# Mutations in an antibody Fv against a fibronectin type-III domain-containing protein

The target is a fibronectin type-III domain-containing protein from Verrucomicrobiota.

Target sequence: MLDLSISGDQVYVNWGWQGYSAFLDQCELQVDRADSKGFVMLAIDTTPGYTDTQPFPSAPAKWTYQAIYRVADNRVGQWSNAVSIAVGV

Starting Fv, with heavy chain (HC) and light chain (LC) each numbered sequentially: VH: QVQLVQSGAEVKKPGSSVKVSCKASGYTLSDHATHWVRQAPGQGLEWIGYIYLLEGDIEYNQNFKDKATITADESTNTAYMELSSLRSEDTAFYFCARLRTSKNYWGQGTTVTVSS VL: DIQLTQSPSSLSASVGDRVTMSCKSSQSIYFSDFGQILLAWYQQKPGKAPKLLIYWASSLNSGVPSRFSGSGSGTDFTLTISSLQPEDIATYYCHQSYDLFTFGGGTKLEIK

Folding the sequences together gives this model.
């Protein structure tokens, strides 16, 4: 489950282990920044929470995030629901 | 790089206590479970317990509930295991470890010798 | 508490042999949320920390030679080395993470 917020002119991605931390190795985060590149790798993370340091665009945009857990460098389970947040001037 | 570095060997008398440290580098200790495992000379591995501050968990093997106390200091990124009321059968090699399903990291081990 | 019983306690074999060893759990360690058996196999050489070989009963850990494999179902599990190499001299432990944590008693593997 992802939750997004704006903190200090950056997007904060709030992710957690959902009680499965002992059974998982990593969380892979991806973002679609509405730049015609689709979803791209943002981070592979072991510490819940992530600050997307990409500067906001000058025009309004909608950034969309998704996540999946990993074990032994392989994705496991399902992608999270994609969650979006409005960014920009 | 993820690394766990343990404190040095200890020689103790029966009835005393010992505190072994496990300093984590390359990651935030509180974000992962830190386990303690012992191995007496010529014997198998025994799980002692773990601490996992992010999830609010401290758990022990029942056989060690009255023997071991596991703590952590977030400011120094260090886990500790204290053994109390030492007896000769507590002589062993003690490991700390960051264990998940696949991505596991072990300290180098600490010898604790209990003799009169 | 979940008990893990390994057999044999020691085993001697020649280079190139197929080697098997077993681990029996006192109860089911199947975690239905993931559909996985929470059994691991570790290799430990004298004076060293254990090294993970197999997780989820049959999944080979990264960097582990393909001659190692795990199998089993229910409560009976097997570690197999398809062609024994000199560097495989070690003690092998099974490990469960279903209800707290338990190691088996170990199987000591020697080369003739």

All structures and binding effects here are computed, and experiments might show otherwise.

## LC F31I

The starting design is the first template, and its pose is too uncertain to assign contacts to LC F31 in CDR-L1. With isoleucine there, predicted affinity is about the same. The pose remains unresolved, and the mutation is not kept.

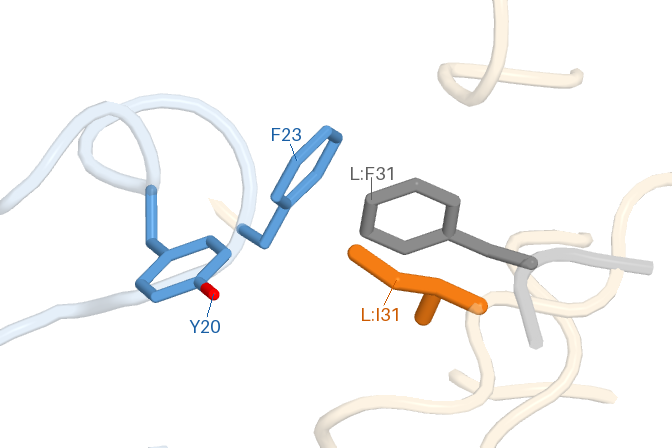
LC F31I near target Y20 and F23, with the old side chain in gray, the new one in orange and target residues in blue. Here and below, any dashes link polar atoms that lie close in one sampled model; the text goes by what most predictions agree on, which may be fewer bonds.

## HC D31E/Y52M/L54Y/S102L

These mutations span all three HC CDRs, at positions with no reliable contacts in the template. The set is computed to be unfavorable and is dropped. The mutant also lacks a dependable pose, so contacts cannot explain the decline.

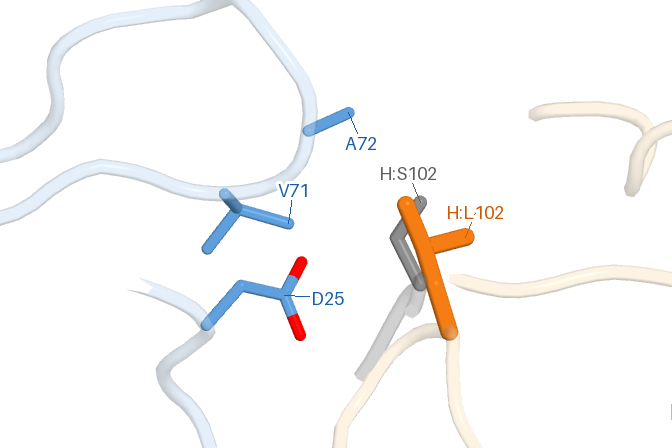
HC S102L with target D25, V71 and A72.

## HC S102K

A long, positively charged lysine replaces the CDR-H3 serine, whose partners are undefined. Predicted affinity is lower, and the template stands. Neither complex is placed well enough to suggest why.

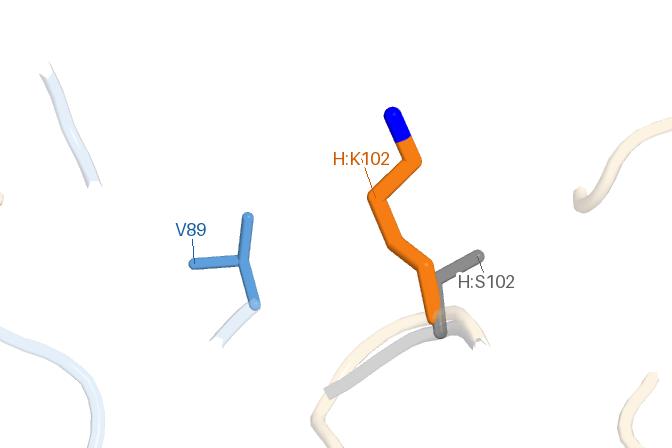
HC S102K with target V89, the old binder being superimposed on the new pose.

## HC T101M

HC T101, also in CDR-H3, has no assignable contacts. Methionine here is computed to be favorable, and the mutant becomes the template. A defined pose now emerges, in which HC M101 lies against target F23 and V71 and hydrogen-bonds through its backbone to target D25. The longer, flexible side chain probably anchors the loop on a hydrophobic patch that threonine fills poorly.

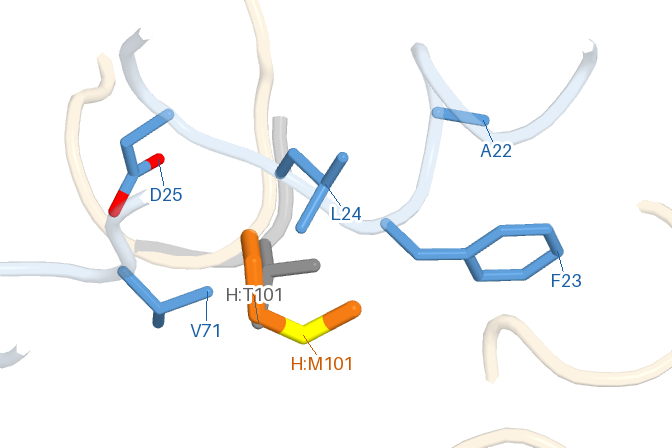
HC T101M with target A22, F23, L24, D25 and V71.

## HC S102T

In this template, HC S102 hydrogen-bonds to target D25 through both backbone and side chain. It also rests on target A72 and bonds to its backbone. Threonine gives higher predicted affinity and is carried forward.

All these contacts persist, while hydrogen bonds from HC D31 to target T47 and from HC R100 to the target L24 backbone disappear, so the contacts alone do not explain the gain. Threonine may stiffen the loop while preserving the hydroxyl, which the earlier leucine and lysine both lack.

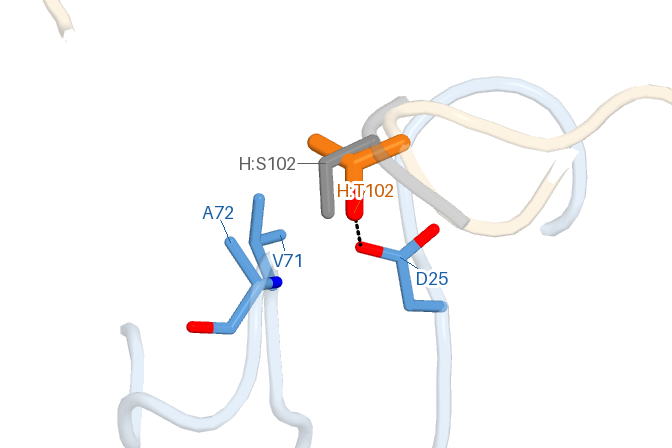
HC S102T with target D25, V71 and A72.

## LC Y98L

LC Y98 in CDR-L3 has no persistent partner on the target. Changing it to leucine leaves predicted affinity essentially unchanged, and tyrosine stays. Leucine makes no lasting contact either, consistent with a peripheral position.

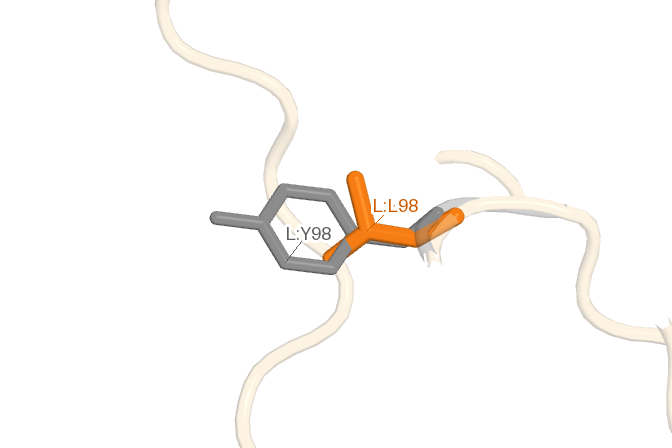
LC Y98L, with no target residue near enough to draw.

## LC F31L/D33H

In CDR-L1, LC F31 contacts target Y20 and F23, while LC D33 lies against target Y20 and hydrogen-bonds to it. Predicted affinity is higher for the double mutant, which becomes the template.

LC L31 retains only target F23, LC H33 keeps both interactions with target Y20, and LC F34 loses touch with target F23. A histidine ring may suit the tyrosine better than a carboxylate does, but neither mutation is tested alone.

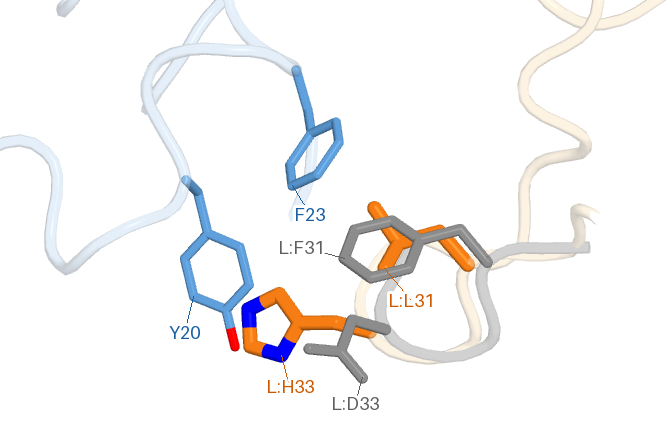
LC F31L/D33H with target Y20 and F23.

## HC E55R and LC L38Y/Y98M/F101L

HC E55 in CDR-H2 grazes target W17 and S21. LC L38 sits against target F23, while LC Y98 and F101 lightly brush target F23 and A22, respectively. The combination is computed to be strongly unfavorable and is discarded.

HC R55 gains hydrogen bonds to the backbone of target S21 and L24, and HC R100 regains its bond to the latter. LC Y38 and M98 keep their predecessors' contacts, but LC L101 loses target A22 and HC L54 leaves target P48. Two arginines converging on one stretch of backbone may be costly, although no single cause is isolated.

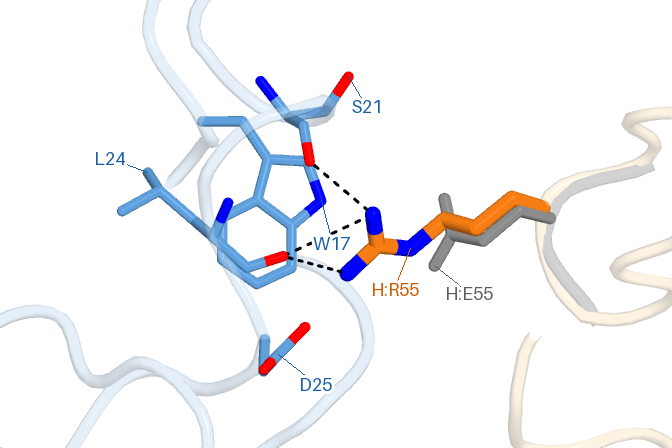
HC E55R with target W17, S21, L24 and D25, the old binder being superimposed on the new pose.

## HC Y52L/E55Y/R100Q and LC F34T

HC Y52 hydrogen-bonds to target W17 and contacts target S21, both of which HC E55 skims. HC R100 lies along target W17, L24 and D25 and bonds to the target S21 backbone. LC F34 nestles among target Y20, L24, V76 and G77.

Predicted affinity is far lower, and the template is retained. The mutant has no reliable pose. Removing two hydrogen-bonding side chains and a well-surrounded aromatic ring at once plausibly weakens the grip of both chains.

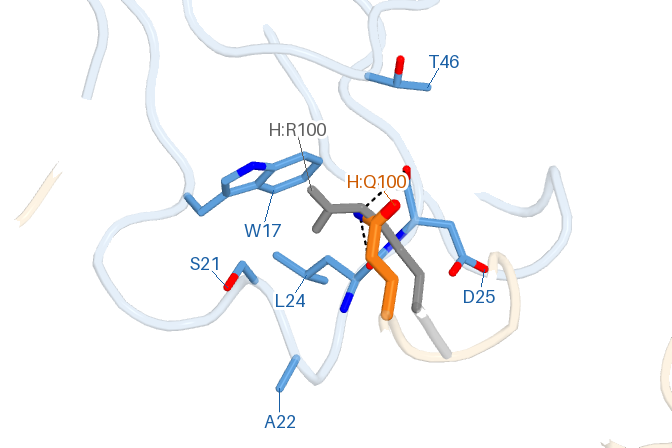
HC R100Q with target W17, S21, A22, L24, D25 and T46.

## HC D31E and LC Y55A

HC D31 in CDR-H1 touches target T47, and the framework residue LC Y55 covers target V71 and A72. This pair is computed to be highly unfavorable and is not adopted. The pose again becomes uncertain. Alanine cannot cover the nonpolar surface that tyrosine does, but HC D31E also appears in an earlier unfavorable mutant and may contribute.

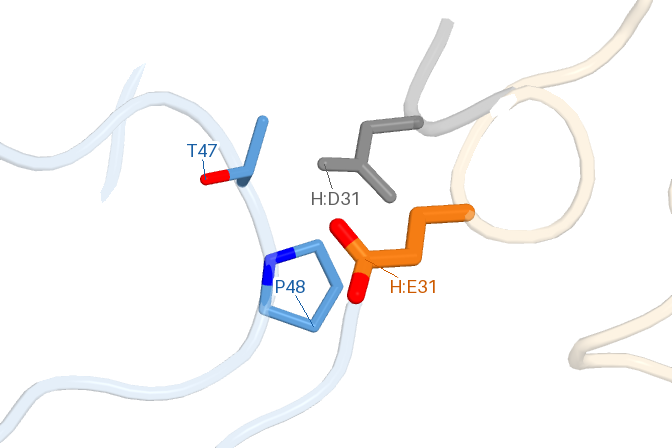
HC D31E with target T47 and P48.

## LC S97N

LC S97 in CDR-L3 makes only glancing contact with target F23. Asparagine raises predicted affinity and joins the template. It forms a hydrogen bond to the backbone of target A22, in a short helix, probably because its amide reaches farther than the serine hydroxyl.

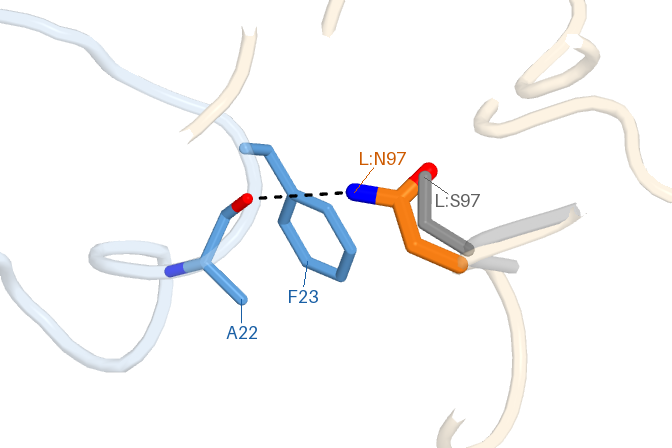
LC S97N with target A22 and F23.

## HC D57E/K103I and LC Q36R/L38Q

HC D57 and LC Q36 have no stable target contacts, and LC L38 rests on target F23. HC K103 lies against target D25, bonds to it through the backbone and forms a salt bridge with target D73. Together the four mutations are computed to be favorable, and all are carried forward.

HC I103 gives up the salt bridge, keeps both interactions with target D25 and adds packing against target Q26. HC E57 just reaches target S21, LC R36 stays unengaged and LC Q38 still meets target F23. Elsewhere, HC H32 picks up target T47, LC F34 recovers target F23, and HC R100 trades packing against target L24 for a bond to its backbone. Broader packing may outweigh the lost charge pair, though the credit cannot be divided.

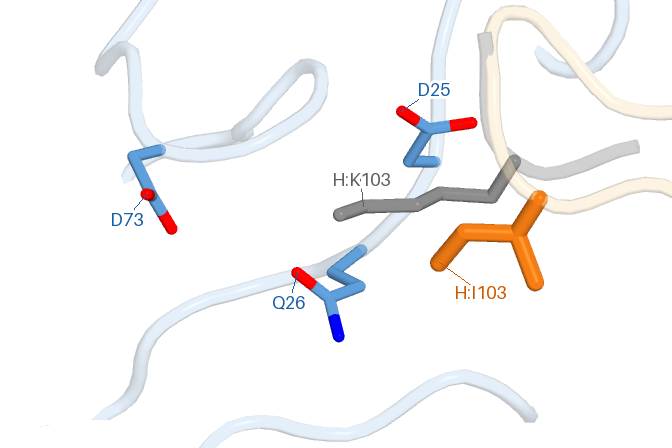
HC K103I with target D25, Q26 and D73.

## HC Y52V and LC Y98I

HC Y52 hydrogen-bonds to target W17, while LC Y98 only skirts target F23. Predicted affinity is lower for this mutant, so both tyrosines remain.

HC V52 makes no lasting contact, and HC H32 and L54 lose target T47 and P48, respectively. LC I98 stays marginal, while LC N97 gains contact with target F23. The HC mutation is the likelier cause, since LC Y98L is neutral and every mutant lacking HC Y52 fares worse.

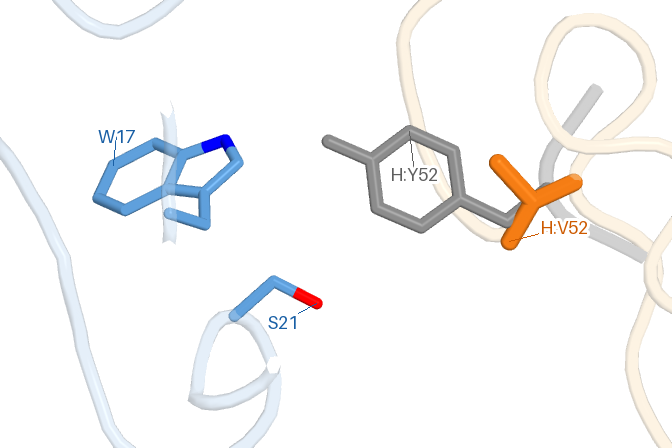
HC Y52V with target W17 and S21.

## HC L53P

HC L53 in CDR-H2 does not consistently touch the target. Proline is computed to be roughly neutral and is not retained. It makes no stable contact either, and the loop apparently tolerates its restricted backbone.

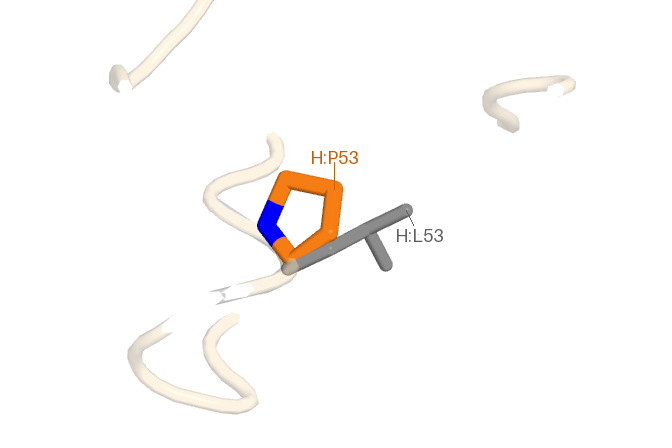
HC L53P, with no target residue near enough to draw.

## HC R100I and LC W56T

HC R100 runs along target W17 and D25 and hydrogen-bonds to the backbone of target S21 and L24. LC W56 in CDR-L2 covers target V71, N74 and V76. With both replaced, predicted affinity is much lower, and the template is unchanged.

HC I100 only brushes target S21, A22, L24 and D25, and LC T56 disengages. HC H32 also loses target T47, and LC F34 loses target F23. Isoleucine has no side-chain donors and threonine lacks the breadth of an indole, so both mutations probably contribute.

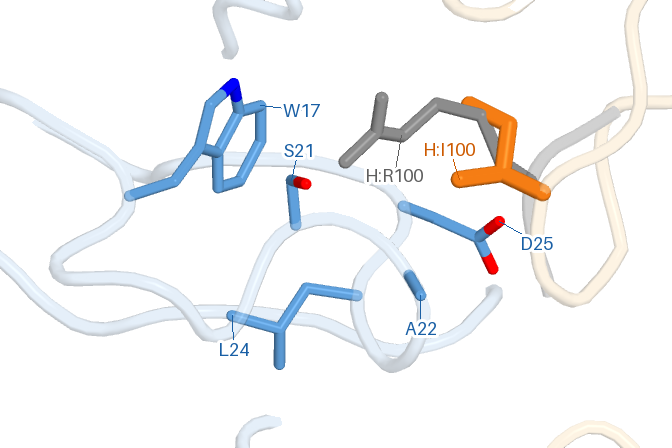
HC R100I with target W17, S21, A22, L24 and D25.

## The final design and what the target favors

The best design carries HC D57E/T101M/S102T/K103I and LC F31L/D33H/Q36R/L38Q/S97N. Its predicted affinity is far higher than that of the starting Fv, and its interface is modelled with confidence.

Final sequence: VH: QVQLVQSGAEVKKPGSSVKVSCKASGYTLSDHATHWVRQAPGQGLEWIGYIYLLEGEIEYNQNFKDKATITADESTNTAYMELSSLRSEDTAFYFCARLRMTINYWGQGTTVTVSS VL: DIQLTQSPSSLSASVGDRVTMSCKSSQSIYLSHFGRIQLAWYQQKPGKAPKLLIYWASSLNSGVPSRFSGSGSGTDFTLTISSLQPEDIATYYCHQNYDLFTFGGGTKLEIK

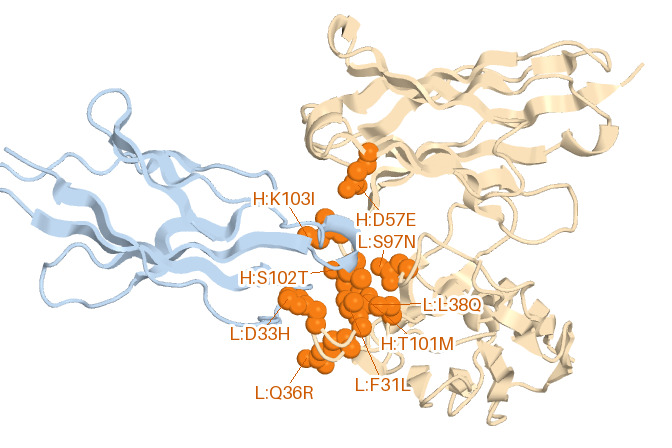
The final complex, with the target in pale blue, the binder in pale orange and side chains that differ from the start as orange spheres.

The predictions favor a CDR-H3 that hydrogen-bonds to target D25 through the backbone of HC 101–103. Single mutations support a long hydrophobic side chain at HC 101, against target F23, L24 and V71, and threonine at HC 102. They also support an amide at LC 97 that reaches the target A22 backbone.

Evidence from combined mutations, which is less specific, favors arginine at HC 100 for the backbone of target S21 and L24, and tyrosine at HC 52 for target W17. It also favors large aromatics at LC 34, 55 and 56, over the surface formed by target Y20, F23, L24, V71 and V76. LC L31 against target F23, LC H33 against target Y20 and HC I103 against target D25 and Q26 all belong to favorable sets.

The predictions argue against shrinking those aromatics, replacing HC R100 or placing lysine at HC 102. The substitutions tested alone at HC 53 and LC 98 offer no computed gain, and added hydrogen bonds, as in the mutant containing HC E55R, do not guarantee higher predicted affinity.